# Reshaping a nanobody against a Suillus G domain-containing protein

Our starting design is a nanobody that sets all three of its binding loops against a G domain-containing protein from Suillus, covering one face of a helix and reaching toward a neighbouring strand. Every structure and binding effect we discuss is a computed prediction; none has been measured in a laboratory.

Here is the target: MSTNIRNIVIFGESGVGKSSVINLLAGRQVAKTSPDTKHCTLRYEAYNITIRDVPYRIYDTAGVDGNRMDPSGFLDAVTNADKLMKELRDRGGVHLLLYCIKAGRIPPTFITNYRLFYEFFFEEKIPVALIVTHLEREDPMDHWYTRNKGSFDRHAVKCVDHACITAAANLDPKYRKQCNESKEVAMDLIARHQHTVVDWNGGEGWLARFIGKLKDILTGRPSKSDFHGVLTKRCGMEDSLAKRVIQNLQLNG

And here is the starting nanobody: EVQLVESGGGLVQPGGSLRLSCAASGFTFSVYSMSWVRQAPGKGLEWIGRIFAGGYETYNPSLESLVTISRDNSKNTLYLQMNSLRAEDTATYYCARNGGYSGPSGGLSGLDVWGQGTTVTVSS

Computed backbone of the complex, before any changes:
Amino acid sequence: MSTNIRNIVIFGESGVGKSSVINLLAGRQVAKTSPDTKHCTLRYEAYNITIRDVPYRIYDTAGVDGNRMDPSGFLDAVTNADKLMKELRDRGGVHLLLYCIKAGRIPPTFITNYRLFYEFFFEEKIPVALIVTHLEREDPMDHWYTRNKGSFDRHAVKCVDHACITAAANLDPKYRKQCNESKEVAMDLIARHQHTVVDWNGGEGWLARFIGKLKDILTGRPSKSDFHGVLTKRCGMEDSLAKRVIQNLQLNG
Amino acid sequence: EVQLVESGGGLVQPGGSLRLSCAASGFTFSVYSMSWVRQAPGKGLEWIGRIFAGGYETYNPSLESLVTISRDNSKNTLYLQMNSLRAEDTATYYCARNGGYSGPSGGLSGLDVWGQGTTVTVSS
């Protein structure tokens, strides 16, 4: 009688089809929007979806659309990261990451988003699988992955699984079979990982470690007073720790 | 240990029917897609079809009218029903587990565990 909800984070650049993947898995329109404001990295919307009779909570999270962050985006990402981590801790952690990318040339931001989520936020503790979208004109759709596997290997990307899909159900009746199969492929990928147990919740000091890593993609420096306000007032960090975090970033920048 | 064991092959007359079985062990059968593949004497591997964990079926278009794939998750068993058999259906039939990818046409990619096969001979 396990009633434990499995938590999944789906991430990726704007426009790669994260909402379409969520709707495909749900079998109905539940996800309408990605965040429409600038600097919304790590902002999330959560959806409860039953997949193969197992309840999941799927976090649709915004990635970065460029290779770098300006200071305003950095402060927003810190705020959103703290909020997401607290949510995940309250919900029993996270069991699988779904990295959603659009078919075509692998963009330079691919590695940046992989690092941001897999390496920086989840500290390489949560398995990541690829979902490649917009493949309705490939036959078989998995040929895209085969052609591009070498690129993933050269960047040492550690994905445990992948799915090559389309959600183009309303484009042309000839794609209906591919969309139906895409739903099944995505559901099977998630079901194969339903028994993964990950005992990770970031632990003590996670936000400070995340900030230290996030600076690698920062293109300037936020003001001390703005950063202090974010750390203490938005994230609830103790004043003395916030000052140490700020001091550590300034000395390296 | 992950194993797949096919059975049910044999000699059958043209126009006849045959049901093949594949017993799975050593893994959680109910959460994996499964495929049937065949190899006629002197020919390459030909993907027959796939059944997803939830029961959705997809087939090689050239074989779709001749075969039906089904599964019984409570018995960890995959089935292939073949009807109106012809001499050209003489082959070794393999069941295989789909490892974790998408690809309905030419679906030999990602088959990570194979059975030893069962031979079907359609003799006039």
């Amino acid at each position: 009688m396990s009633t434990n909800i499995r938590n999944i984070v789906i991430f990726g650049e704007s426009g790669v089809g994260k909402s379409s993947v969520i709707n495909l898995l749900a079998g109905r329109q539940v996800a309408k929007t990605s965040p429409d404001t600038k600097h919304c990295t790590l902002r999330y919307e959560a959806y409860n979806i039953t997949i193969r009779d197992v309840p999941y909570r799927i976090y649709d999270t915004a990635g970065v659309d460029g290779n770098r962050m300006d200071p305003s985006g950095f402060l927003d990402a810190v705020t959103n990261a703290d909020k997401l981590m607290k949510e995940l801790r309250d919900r029993g952690g996270v069991h699988l990451l779904l990295y959603c990318i659009k078919a075509g040339r692998i963009p330079p931001t691919f590695i940046t988003n992989y690092r941001l989520f897999y390496e920086f936020f989840f500290e390489e503790k949560i398995p990541v699988a690829l979902i490649v979208t917009h493949l309705e004109r490939e036959d078989p759709m998995d040929h895209w992955y085969t052609r591009n596997k070498g690129s993933f290997d050269r960047h040492a990307v550690k994905c445990v699984d992948h799915a090559c899909i389309t959600a183009a159900a309303n484009l042309d009746p000839k794609y209906r079979k591919q969309c139906n199969e895409s739903k099944e492929v995505a559901m099977d990928l998630i079901a194969r990982h339903q028994h993964t147990v990950v005992d990770w919740n970031g632990g003590e000091g996670w936000l400070a470690r995340f900030i230290g890593k996030l600076k690698d993609i920062l293109t300037g420096r936020p003001s001390k007073s703005d950063f202090h306000g974010v750390l203490t007032k938005r994230c609830g960090m103790e004043d003395s720790l916030a000052k140490r975090v700020i001091q550590n970033l300034q000395l390296n920048g | 240990e992950v194993q797949l064991v096919e059975s049910g092959g044999g000699l059958v007359q043209p126009g006849g029917s045959l049901r093949l079985s594949c017993a799975a062990s050593g893994f959680t059968f109910s959460v994996y897609s499964m495929s049937w593949v065949r190899q006629a004497p002197g020919k390459g591997l030909e993907w027959i079809g796939r059944i997803f964990a939830g029961g959705y079926e997809t087939y090689n278009p050239s074989l779709e009218s001749l075969v039906t794939i089904s599964r019984d998750n409570s018995k960890n068993t995959l089935y292939l029903q073949m009807n109106s058999l012809r001499a050209e259906d003489t082959a070794t039939y393999y069941c295989a587990r789909n490892g974790g990818y998408s690809g309905p046409s030419g679906g030999l990619s990602g088959l990570d565990v194979w059975g030893q096969g069962t031979t079907v001979t359609v003799s006039s």

We number each chain sequentially, without an antibody scheme. In CDR1, Val31 and Tyr32 rest against target Arg192, and Ser33 hydrogen-bonds to target Asp188. In CDR2, Phe52 and Tyr56 lie along the helix, while Thr58 hydrogen-bonds to its Glu181. CDR3 leans Tyr101 against target Asp142 and His162. We compare each mutant with the best design so far, the incumbent.

## 1. V31M

With V31M, computed binding goes down sharply. Binder Val31 nestles against target Ala191 and Arg192, whereas the mutant has no reliable pose. Methionine is longer and more flexible, but we have no new contacts to tell us what goes amiss. We keep valine.

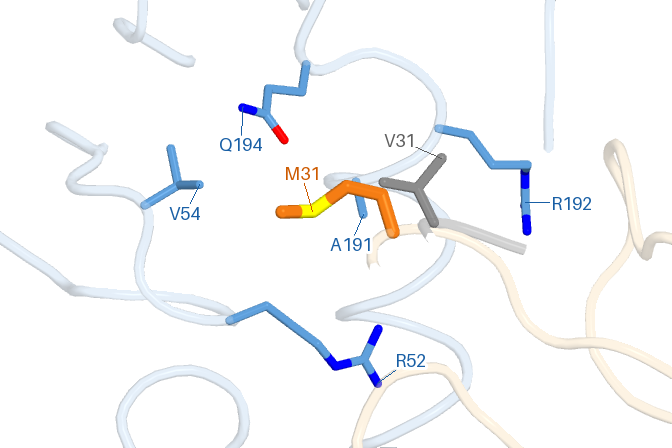
V31M near target Ala191 and Arg192, with the old side chain gray, the new one orange and target residues blue. Here and below, any dashes link polar atoms that lie close in one sampled model; only those that persist from model to model count as bonds in the text.

## 2. F52R

F52R is predicted to impair binding severely. The binder's ring spreads across target Glu184, Val185 and Asp188; with arginine, the complex becomes uncertain. A positive charge might seem suited to those acids, but it apparently cannot replace a flat ring covering valine and the acids' carbon stems. Phenylalanine stays.

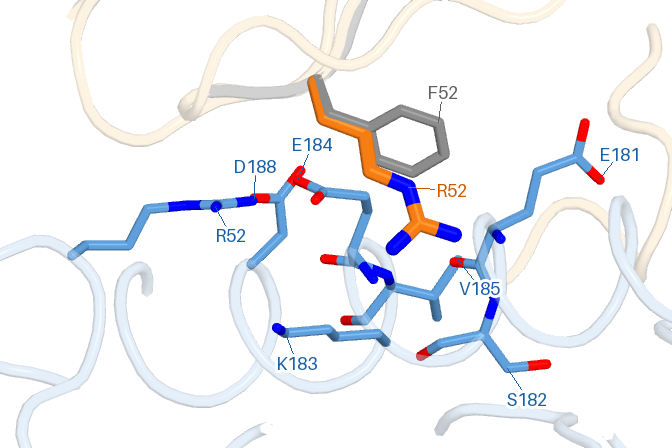
F52R laid onto the incumbent's pose, beside target Glu184, Val185 and Asp188.

## 3. P104Y

P104Y leaves computed binding about level. Binder Pro104 rests on target Glu181, while the larger tyrosine only grazes that residue and Met141. Binder Tyr101 also loses target Asp142, and binder Ser105 loses its hydrogen bond to target Asp139. The bulk seems to buy little, and the incumbent stands.

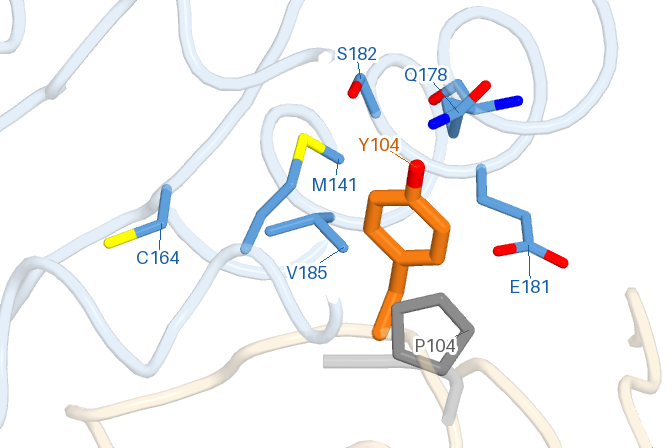
P104Y with target Met141 and Glu181.

## 4. S105D

S105D is expected to hurt a great deal. The binder's serine hydrogen-bonds to target Asp139, and the mutant cannot be placed with confidence. Since the previous mutant sheds that bond at no evident cost, repulsion between two aspartates is the likelier explanation. We retain serine.

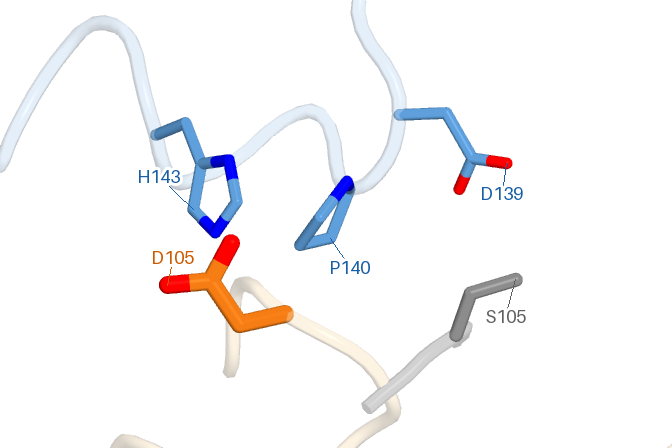
S105D laid onto the incumbent's pose, near target Asp139, Pro140 and His143.

## 5. A53R, G100E and P104A

Together, A53R, G100E and P104A send computed binding far down. In the incumbent, the Ala53 backbone bonds to target Asp188, Gly100 skims target Asp161, His162 and Arg192, and Pro104 meets target Glu181. Two large charged side chains could crowd these sites, but without a dependable pose or separate substitutions we cannot assign blame. All three are dropped.

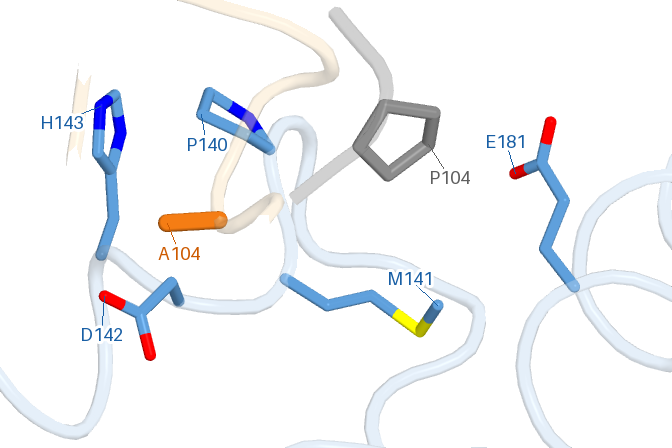
P104A laid onto the incumbent's pose, near target Met141 and Glu181.

## 6. S102N

The S102N mutant is predicted to bind about as well as the incumbent. Binder Ser102 touches target Val185. Asparagine preserves that contact, hydrogen-bonds to the valine's backbone and reaches target Arg192, while binder Ser105 loses its bond to target Asp139. Extra local contacts need not bring a net gain, and we leave this substitution behind.

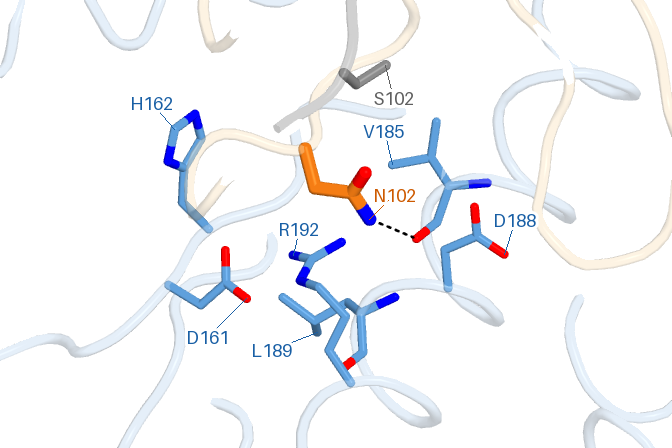
S102N, with the old binder laid onto the new pose, near target Val185 and Arg192.

## 7. R50Y, T58S and S105M

Combining R50Y, T58S and S105M is expected to hurt badly, and no convincing pose emerges. Beforehand, binder Arg50 brushes target Val185, Thr58 rests on and bonds to target Glu181, and Ser105 bonds to target Asp139. The mutant gives up a positive charge, a methyl group and a hydroxyl at those respective positions. Any could matter, and none of the changes is kept.

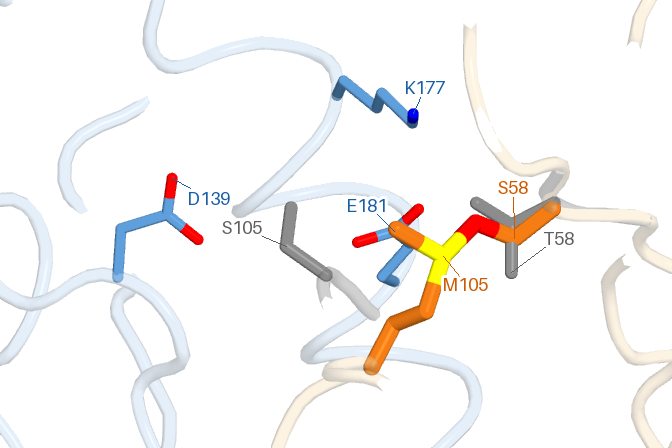
S105M and T58S laid onto the incumbent's pose, with target Asp139, Lys177 and Glu181.

## 8. Y101G

Y101G is predicted to improve binding. The binder's tyrosine lies against target Asp142 and His162. Glycine instead uses its backbone to hydrogen-bond to target Asp161 and His162, including a main-chain pairing with the histidine. Removing the ring plausibly lets CDR3 settle against the strand. Although binder Ser105 loses its bond to target Asp139, this mutant becomes the incumbent.

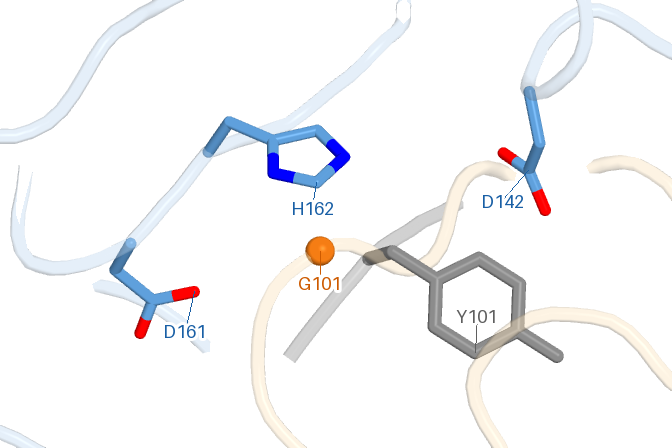
Y101G beside target Asp142, Asp161 and His162.

## 9. F52L

Computed binding goes down steeply with F52L. Where the binder's phenylalanine covers target Glu184, Val185 and Asp188, leucine yields no trustworthy arrangement. Taken with the arginine mutant, this suggests that the site favors a broad aromatic face, and that hydrophobicity alone is insufficient. We keep the ring.

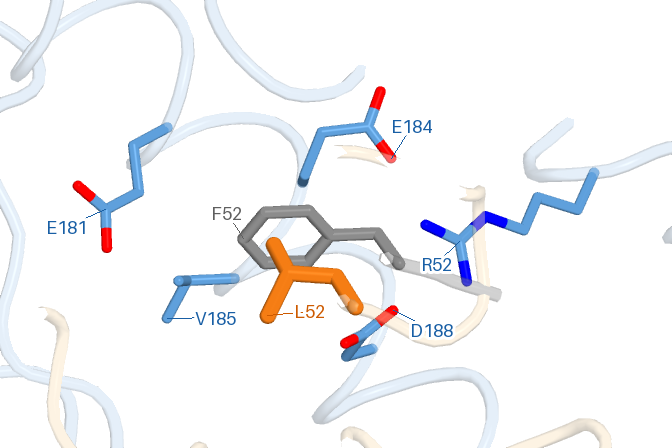
F52L against target Glu184, Val185 and Asp188.

## 10. A53S, S102G and G107S

The mutant carrying A53S, S102G and G107S is predicted to bind better. Binder Ser53 retains alanine's backbone bond to target Asp188 and adds side-chain hydrogen bonds to target Arg52 and Asp188. Binder Ser102, by now only brushing the target, gives way to a glycine whose backbone bonds to target His162 and to the main chain of Cys164. Binder Ser107 touches target Pro140, where glycine has no lasting contact.

The pairing with the strand appears to lengthen, but we cannot credit any one substitution. All three enter the incumbent.

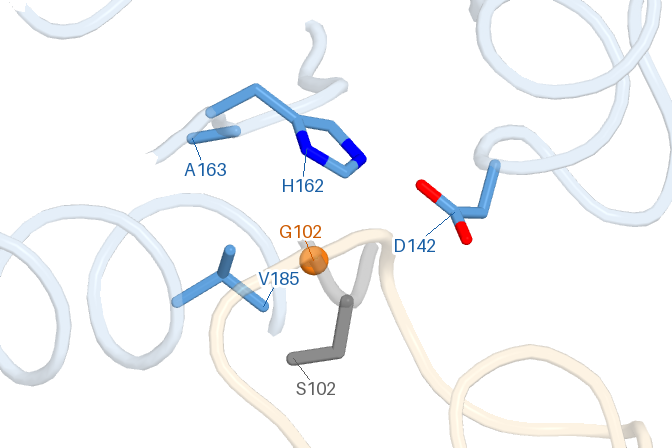
S102G among target Asp142, His162, Ala163 and Val185.

## 11. V31Y

V31Y makes little difference to predicted binding. The binder trades valine's contacts with target Ala191 and Arg192 for tyrosine's with Gln194 and His195, perhaps an even exchange. Notice that size alone therefore cannot explain the methionine result. Valine remains.

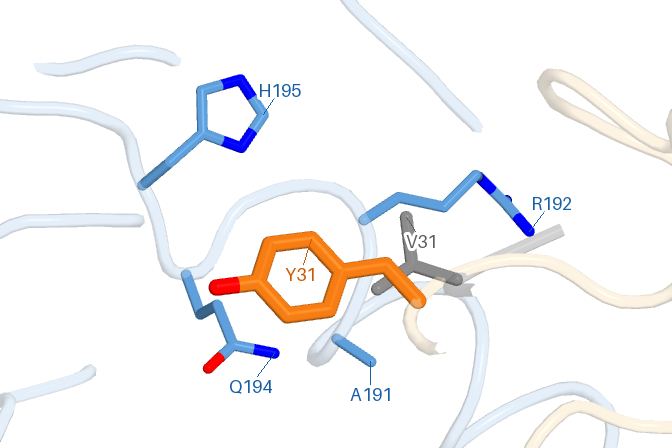
V31Y with target Ala191, Arg192, Gln194 and His195.

## 12. P104S

P104S is expected neither to help nor to hurt. The binder's proline now sits against target Met141, Glu181 and Ser182. Serine instead touches target Pro140 and Met141 and bonds to the backbone of Met141 and Asp142. Meanwhile, binder Val31 leaves target Arg192, and hydrogen bonds disappear from binder Thr58 to target Glu181 and from binder Gly102 to target His162. Gains and losses may cancel, and proline stays.

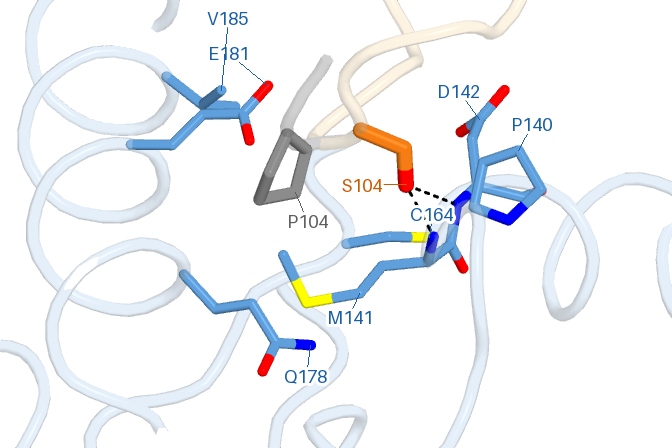
P104S near target Pro140, Met141, Asp142 and Glu181.

## 13. S33G

With S33G, computed binding goes up. Binder Ser33 hydrogen-bonds to target Asp188 through its side chain; glycine does so through its backbone, while binder Val31 loses touch with target Arg192. A backbone donor may hold the carboxylate in a closer, better-defined fit than a rotating hydroxyl. We carry this substitution forward.

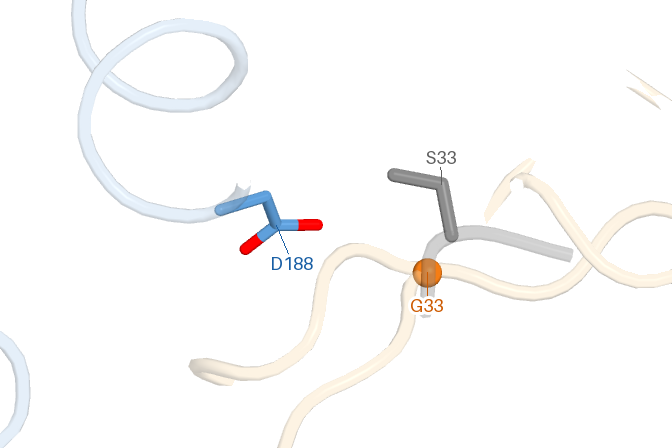
S33G beside target Asp188.

## 14. S53N

S53N is predicted to impair binding. The binder's serine hydroxyl bonds to both target Arg52 and Asp188. Asparagine presses against both and keeps the arginine bond, but only its backbone still bonds to the aspartate. The compact hydroxyl seems better shaped to bridge this pair, and serine is retained.

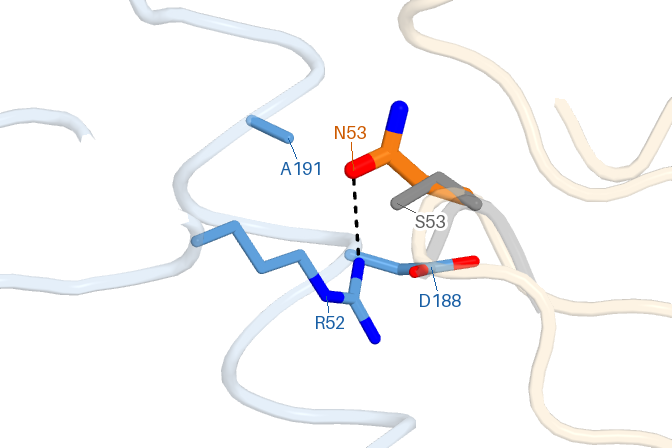
S53N with target Arg52, Asp188 and Ala191.

## 15. G101N

The G101N mutant is predicted to bind worse. Binder Gly101 makes backbone bonds to target Asp161 and His162, whereas asparagine rests on target Val185. Binder Gly102 also loses its bond to His162, and a new backbone bond from binder Gly99 to target Arg192 apparently does not compensate. As with tyrosine, a side chain here seems to obstruct strand pairing. Glycine stays.

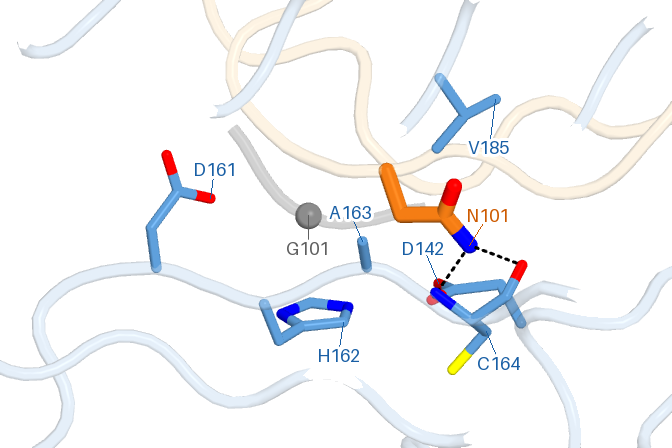
G101N near target Asp161, His162 and Val185.

## 16. P104S

Repeated with Gly33 in the binder, P104S leaves computed binding essentially unchanged. Proline's contacts with target Met141 and Glu181 give way to contact with Pro140 and bonds to the backbone of Met141 and Asp142. However, target Glu181 loses its contact with binder Tyr56 and its bond to binder Thr58, and binder Gly102 unpairs from target Cys164. This looks like another even trade, and the incumbent holds.

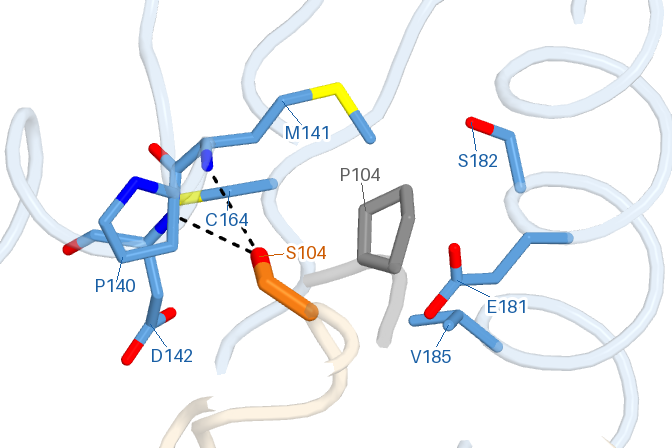
P104S among target Pro140, Met141, Asp142, Cys164 and Glu181.

## What this target wants

The best design carries S33G, A53S, Y101G, S102G and G107S. It has a confidently modelled interface and is predicted to bind far better than the start.

Here is its sequence: EVQLVESGGGLVQPGGSLRLSCAASGFTFSVYGMSWVRQAPGKGLEWIGRIFSGGYETYNPSLESLVTISRDNSKNTLYLQMNSLRAEDTATYYCARNGGGGGPSGSLSGLDVWGQGTTVTVSS

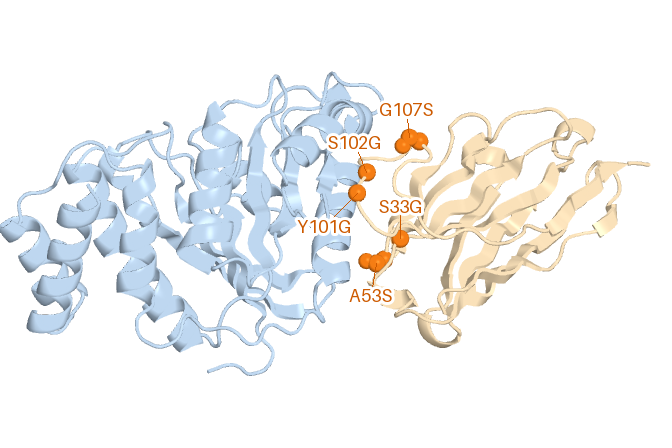
The whole final complex, with the target pale blue, the binder pale orange and side chains that differ from the start as orange spheres.

Along the helix, the predictions favor aromatic Phe52 on the binder, with small residues around target Asp188: Gly33 offers its backbone, and Ser53 bridges to target Arg52. Binder Tyr32 covers target Arg192, while Tyr56 and Thr58 hold target Glu181, though none of these three is tested alone.

Along the strand, they favor accessible backbone, with binder Gly101 and Gly102 bonding to target Asp161, His162 and Cys164. The evidence is firmest for Gly101. Nearby, binder Ser109 bonds to target Asp142, while Ser107 shows no steady contact in the final model. Binder position 104 tolerates serine or tyrosine, and position 31 tolerates tyrosine, without predicted gain.

In the binder, the predictions argue against replacing Phe52, adding a side chain at 101, or placing asparagine at 53, methionine at 31 or aspartate at 105. Overall, they favor an aromatic anchor on the helix, with residues small enough to let the binder's backbone reach the target.